Student: The target is the arsenite efflux transporter metallochaperone ArsD from Domibacillus, or possibly one domain of it: MTTIHIFDPAMCCSGTCGPRVDPELARVAASVHMWQEKGAHIKRFNLADHSEAFLENETVHTLMQEKGPGILPIIFLNGEVVKERMYPTDAEFAEWLGAEAGSLQK

The starting binder is a nanobody, numbered sequentially along its chain: QVQLVQSGGGLVQAGGSLRLSCAASVRDASLLKMGWYRQAPGKQRELVADISVSGTTNYADSGKGRFTISRDNAKNTVYLQMNRLKPEDTAVYYCHARVWSGGMVDAWGQGTQVTVSS

Predicted starting complex, target first:
Amino acid sequence: MTTIHIFDPAMCCSGTCGPRVDPELARVAASVHMWQEKGAHIKRFNLADHSEAFLENETVHTLMQEKGPGILPIIFLNGEVVKERMYPTDAEFAEWLGAEAGSLQK
Amino acid sequence: QVQLVQSGGGLVQAGGSLRLSCAASVRDASLLKMGWYRQAPGKQRELVADISVSGTTNYADSGKGRFTISRDNAKNTVYLQMNRLKPEDTAVYYCHARVWSGGMVDAWGQGTQVTVSS
Repeated sequence: MTTIHIFDPAMCCSGTCGPRVDPELARVAASVHMWQEKGAHIKRFNLADHSEAFLENETVHTLMQEKGPGILPIIFLNGEVVKERMYPTDAEFAEWLGAEAGSLQK
Repeated sequence: QVQLVQSGGGLVQAGGSLRLSCAASVRDASLLKMGWYRQAPGKQRELVADISVSGTTNYADSGKGRFTISRDNAKNTVYLQMNRLKPEDTAVYYCHARVWSGGMVDAWGQGTQVTVSS
């Protein structure tokens, strides 16, 4: 079973952070949603909403202490860090998940 | 560095309403979440409600449906609207903030008394 955990940076929710939508964040959200609907095991943790998860994951906590919150996002594949500062591309999602989640009949 | 200044509170009769305010002054830190805890005499401090900078709210069961937390992002201020107050809501209410400042830090306001008379 392939598991992806994504540790996201905090998001500003005020009107001063503005209506500007980051196309990369929109792409990632759409890709995660699509793969989850296909049964993929993807979880996201936001620094603002899920700060306890950041404390409880020793690797995340250490990386943030050493490199600061600018290290986010941090991407785990089956418990191991595979990317820092960058989200997975659509090709990476397909590579990691496609054989397991998307290849099942029905 | 984070400093929290509370206002509001006081004495109100059962069934009444109060609004608590907490303004955050943040320097060299990233604010993540603010909220309210309360502590009644002889009891442990308990969460009432919190709201993250992304706008996600969380409510304890004791006040759910009666209490509303909100945030004014322009002022770094959170509000707790407390309606249909009961004598068991009597407590000292503490503003809380969680921030990242070279590590995860929790900061607390001075506390404000809320007394609900029957």

How does it sit?

Tutor: In CDR1, Leu32 rests on the target's Leu47. CDR2 meets the same target loop: Ser52 lies against Ala48 and, like Ser54 and Thr56, hydrogen-bonds to Asp49. CDR3 covers a helical surface, with Arg98 hydrogen-bonding to the target's Ser51 and forming a salt bridge with Glu52, Met104 on Ser51 and Leu55, and Trp100 on Met64, Gln65 and Pro69. All structures and binding effects here, however plausible, are computed rather than measured.

Student: What happens with asparagine in place of Val53 and histidine in place of Ser54?

Tutor: The pair is predicted to weaken binding. Asn53 only grazes the target, as valine does, and His54 keeps the bond to the target's Asp49, so the contacts leave the loss unexplained.

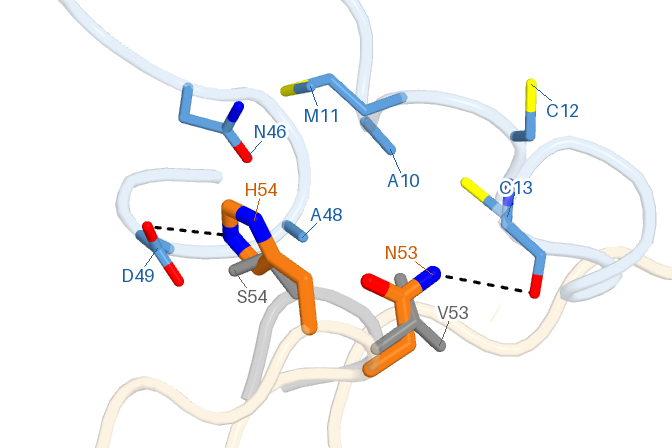
Asn53 and His54 near the target's Ala48 and Asp49, with old side chains gray, new ones orange and target residues blue. Dashes in these pictures mark polar contacts in a single prediction; the description keeps to bonds found in a majority of the models.

Student: And phenylalanine in place of Leu32?

Tutor: That brings a large predicted loss, with no reliable pose. The ring may not fit where leucine meets the target's Leu47.

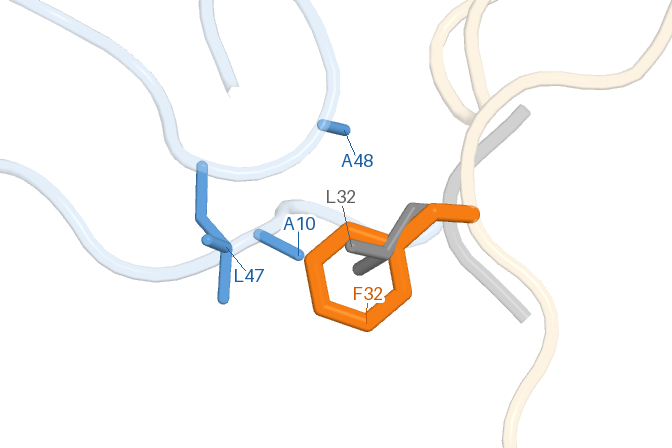
Phe32, laid onto the earlier pose, near the target's Leu47 and Ala48.

Student: What about glycine in place of Ser54?

Tutor: Predicted binding is essentially unchanged. The hydrogen bond to the target's Asp49 disappears, so it seems dispensable. The starting design remains the incumbent, the best so far.

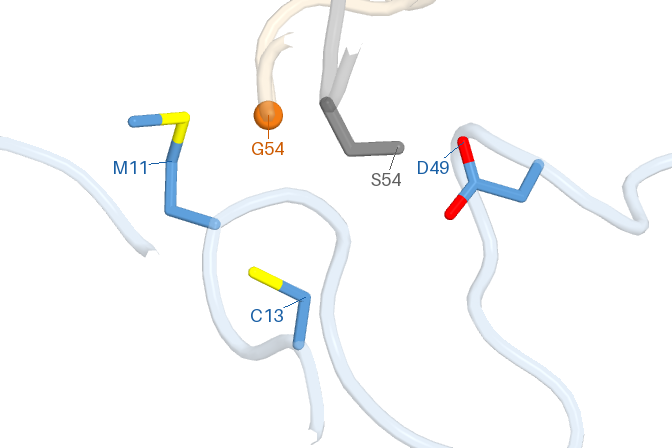
Gly54 near the target's Met11 and Asp49.

Student: Suppose we have histidine in place of Ser54 and tyrosine in place of Val99?

Tutor: This candidate is predicted to improve binding and becomes the incumbent. Position 54 trades the target's Asp49 for hydrogen bonds to Asn46 and the Ala10 backbone, while Trp100 loses Gln65. Neither residue at 99 makes steady contact, but the credit cannot be divided.

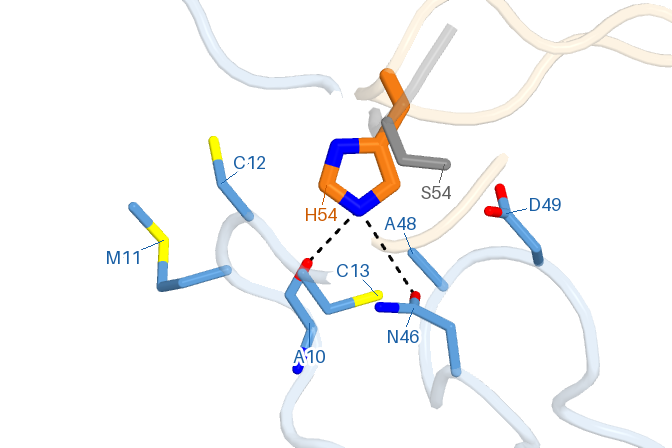
His54 with the target's Ala10, Asn46 and Asp49.

Student: Next, aspartate in place of Gly103?

Tutor: It is predicted to strengthen binding and is carried forward. Glycine only brushes the target's Gln65, whereas aspartate lies against it and hydrogen-bonds to both Gln65 and His61, plausible donors for a carboxylate. Trp100 also settles on both, and His54 swaps the Ala10 backbone for Asp49.

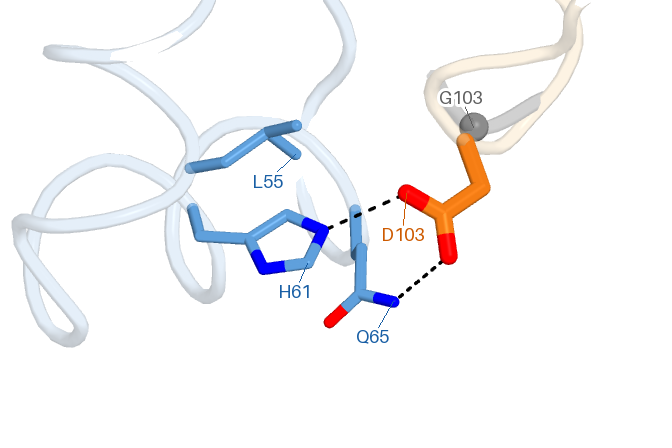
Asp103 with the target's His61 and Gln65.

Student: How about phenylalanine in place of Leu32 with isoleucine in place of Asp103?

Tutor: The candidate underperforms badly in silico, and its pose is uncertain. Isoleucine cannot make aspartate's hydrogen bonds, but Phe32 is disruptive even alone.

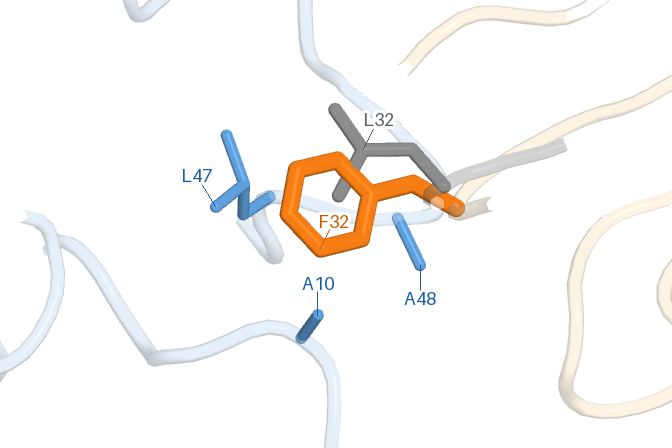
Phe32 near the target's Leu47 and Ala48.

Student: Serine in place of Val53, with glycine in place of Asp103?

Tutor: Together they are computed to be strongly unfavorable. Valine now rests on the target's Met11, and serine gives that up. Glycine loses the bonds to His61 and Gln65, while Trp100 leaves His61 and His54 leaves Asn46. Either mutation could contribute.

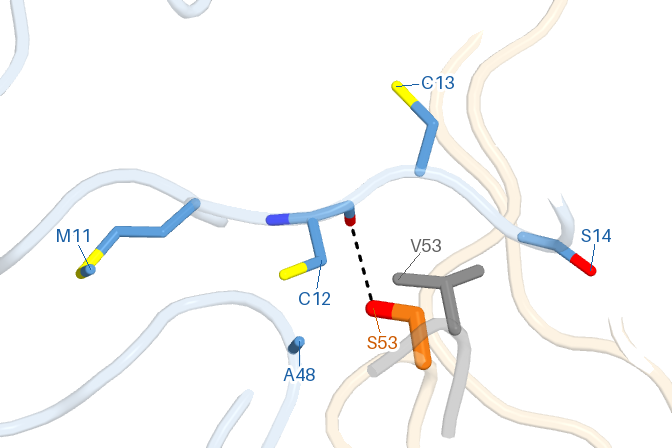
Ser53 near the target's Met11 and Ala48.

Student: What does glycine in place of Leu32 do?

Tutor: It is predicted to impair binding severely, leaving no trustworthy pose. The incumbent's leucine covers the target's Leu47 and Ala48, and glycine has no side chain to offer that nonpolar patch.

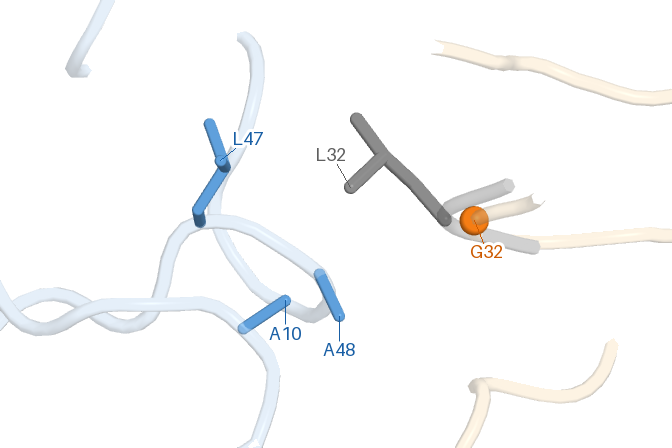
Gly32, laid onto the earlier pose, near the target's Leu47 and Ala48.

Student: And serine in place of Leu32, plus glutamine in place of Gly102?

Tutor: The predicted loss is large, again without a dependable pose. Gly102 only skims the target's Gln65, and its mutation is not isolated. Still, the results at 32 suggest a need for both leucine's size and its hydrophobicity.

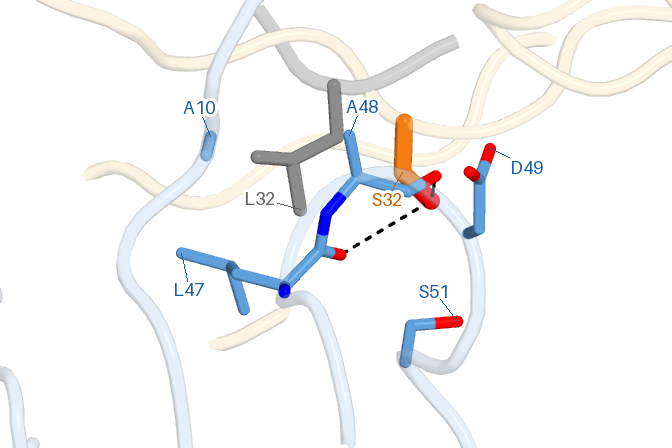
Ser32 near the target's Leu47 and Ala48.

Student: What of alanine in place of Val53 and glutamate in place of Asp103?

Tutor: They are predicted to weaken binding. Alanine scarcely reaches the target's Met11, and Thr56 stops resting on Asp49. Glutamate retains the charge but holds neither His61 nor Gln65, perhaps because its extra carbon misplaces the carboxylate.

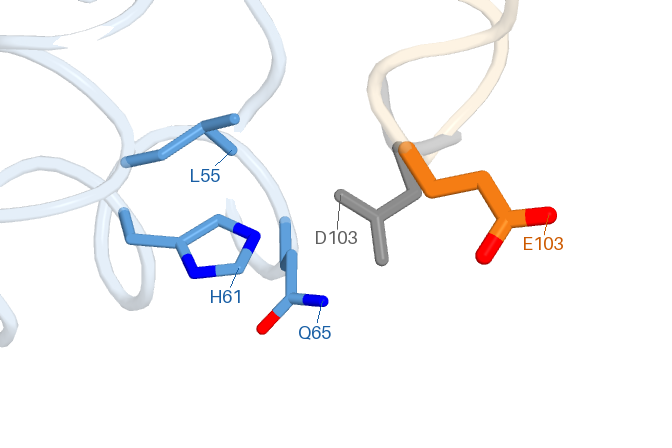
Glu103 near the target's His61 and Gln65.

Student: Now arginine in place of Lys33 and serine in place of His54?

Tutor: The computed effect is neutral, so the incumbent stays. Arginine, like lysine, only brushes the target. Serine keeps the bond to the target's Asp49 but loses Asn46, which suggests that histidine is not essential.

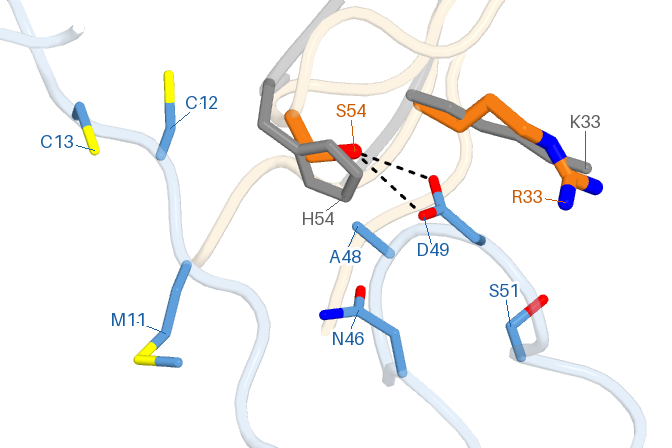
Arg33 and Ser54 near the target's Asn46, Ala48 and Asp49.

Student: Histidine in place of Arg98?

Tutor: It performs about like the incumbent in silico and is not adopted. Histidine preserves the hydrogen bond to the target's Ser51 without the salt bridge to Glu52, so that charge pair apparently adds little.

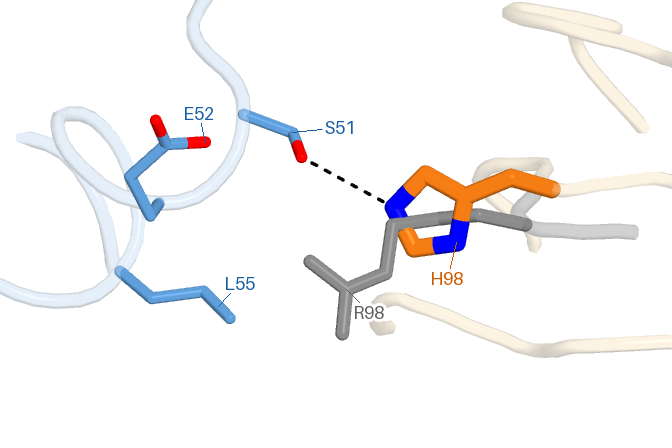
His98 near the target's Ser51 and Glu52.

Student: What about valine in place of the binder's Ser52?

Tutor: There is no clear predicted change, and serine stays. Valine still lies against the target's Ala48 but cannot hydrogen-bond to Asp49. His54 shifts from Asn46 to rest on Asp49, suggesting that this region can rearrange cheaply.

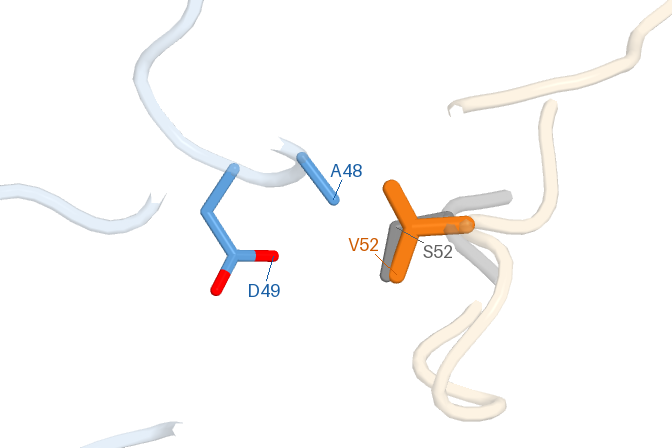
Val52 beside the target's Ala48 and Asp49.

Student: And methionine in place of Val53 with isoleucine in place of Thr56?

Tutor: Predicted binding holds level, so neither is kept. Methionine extends valine's contact with the target's Met11 to Ala10 and Ala48, while isoleucine loosens the contact with Asp49. The effects may cancel, or both may be small.

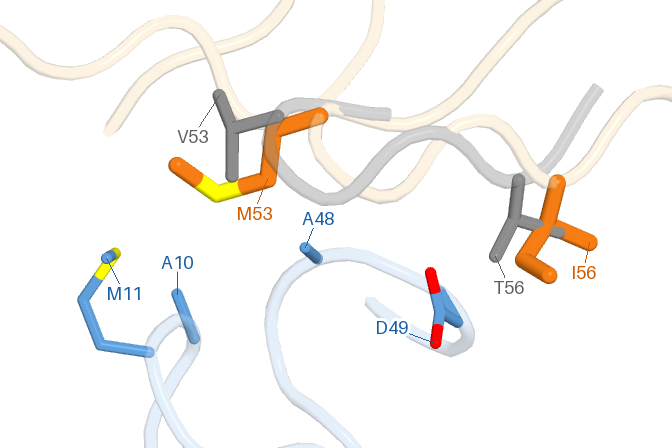
Met53 and Ile56 near the target's Ala10, Met11, Ala48 and Asp49.

Student: Suppose leucine in place of Lys33 and isoleucine in place of Asp103?

Tutor: That is predicted to impair binding sharply. Position 33 loses only a glancing touch on the target's Ala48. Isoleucine still lies on Gln65, but the hydrogen bonds vanish and Trp100 leaves His61. Nonpolar contact seems a poor substitute here, though Leu33 may share the blame.

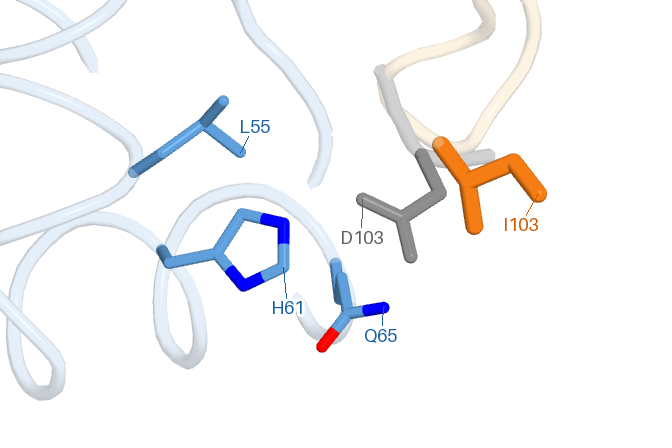
Ile103 near the target's His61 and Gln65.

Student: What about tyrosine in place of Trp100 and glutamine in place of Asp103?

Tutor: A large predicted loss follows. The smaller ring keeps the target's Met64 and Pro69 and hydrogen-bonds to the Met64 backbone, but no longer covers His61 or Gln65. Glutamine makes no steady contact, and the binder's Ser52 loses Ala48 and Asp49. The two mutations' effects cannot be separated.

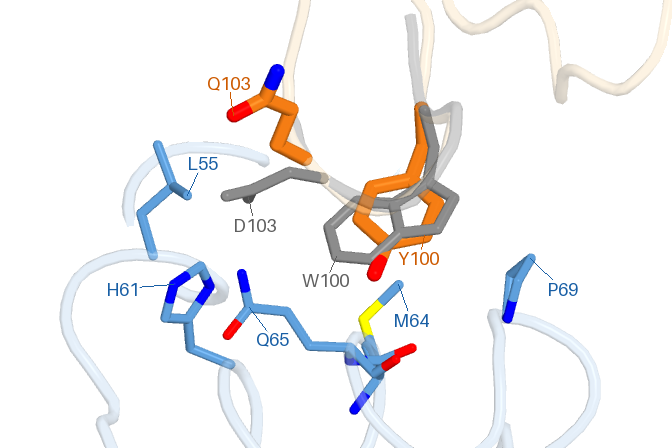
Tyr100 and Gln103 near the target's His61, Met64, Gln65 and Pro69.

Student: Proline in place of Thr56, with lysine in place of Arg98?

Tutor: The pair is computed to be roughly neutral and is not retained. Proline only grazes the target's Asp49. Lysine merely brushes Ser51 and forms no salt bridge, so even arginine's hydrogen bond looks optional.

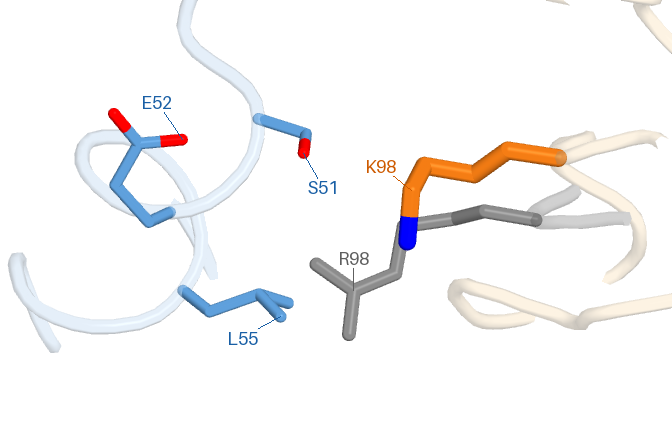
Lys98 near the target's Ser51 and Glu52.

Student: How about leucine in place of Ser30 and asparagine in place of Val53?

Tutor: This candidate outperforms the incumbent in silico and replaces it. Serine has no steady contact, whereas leucine reaches the target's Pro69, a suitably nonpolar partner. Position 53 exchanges contact with Met11 for a hydrogen bond to the Ala10 backbone, and His54 gains Cys12. Asn53 also appears in an earlier losing pair, so it may depend on context, or Leu30 may supply the gain.

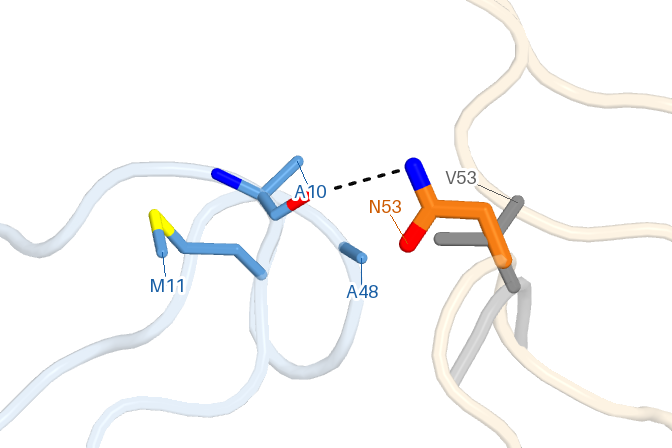
Asn53 with the target's Ala10, Met11 and Ala48.

Student: And serine in place of Arg98?

Tutor: It is predicted to weaken binding greatly. Serine reaches neither the target's Ser51 nor Glu52, and Asn53 loses its bond to Ala10. Since histidine and lysine are tolerated in the previous incumbent, I infer that reach or bulk matters more than the salt bridge.

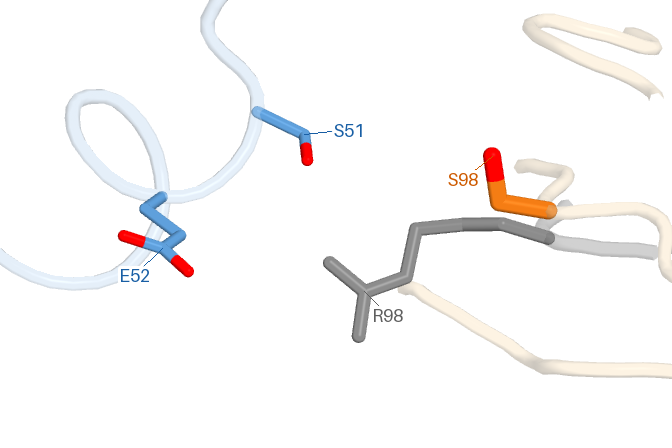
Ser98 near the target's Ser51 and Glu52.

Student: Which design is best overall?

Tutor: The one carrying Leu30, Asn53, His54, Tyr99 and Asp103, which has a confidently modelled interface and a large predicted gain over the start: QVQLVQSGGGLVQAGGSLRLSCAASVRDALLLKMGWYRQAPGKQRELVADISNHGTTNYADSGKGRFTISRDNAKNTVYLQMNRLKPEDTAVYYCHARYWSGDMVDAWGQGTQVTVSS

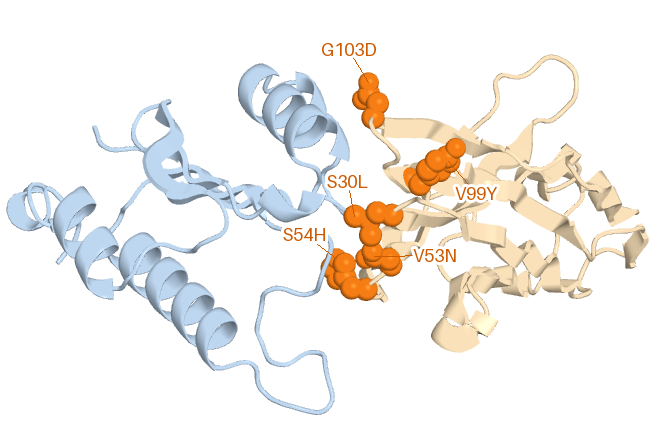
The final complex, with the target pale blue, the binder pale orange and side chains that differ from the start as orange spheres.

Student: So what does this target want from a binder?

Tutor: The predictions favor leucine at 32 on the target's Leu47 and Ala48, and aspartate at 103 hydrogen-bonding to His61 and Gln65. They favor a sizable polar residue at 98 near the target's Ser51, and keeping Trp100 across His61, Met64, Gln65 and Pro69, although tryptophan is never changed alone. Leu30 on the target's Pro69 and Asn53 at its Ala10 backbone are favored as a pair. Met104 covers the target's Ser51 and Leu55 but is untested, while binder positions 52, 54 and 56 around Asp49 look forgiving.

They argue against aromatic or tiny residues at 32, serine at 98, and giving up Asp103, even for glutamate. Shrinking position 53 is also suspect, though that evidence comes only from paired mutations.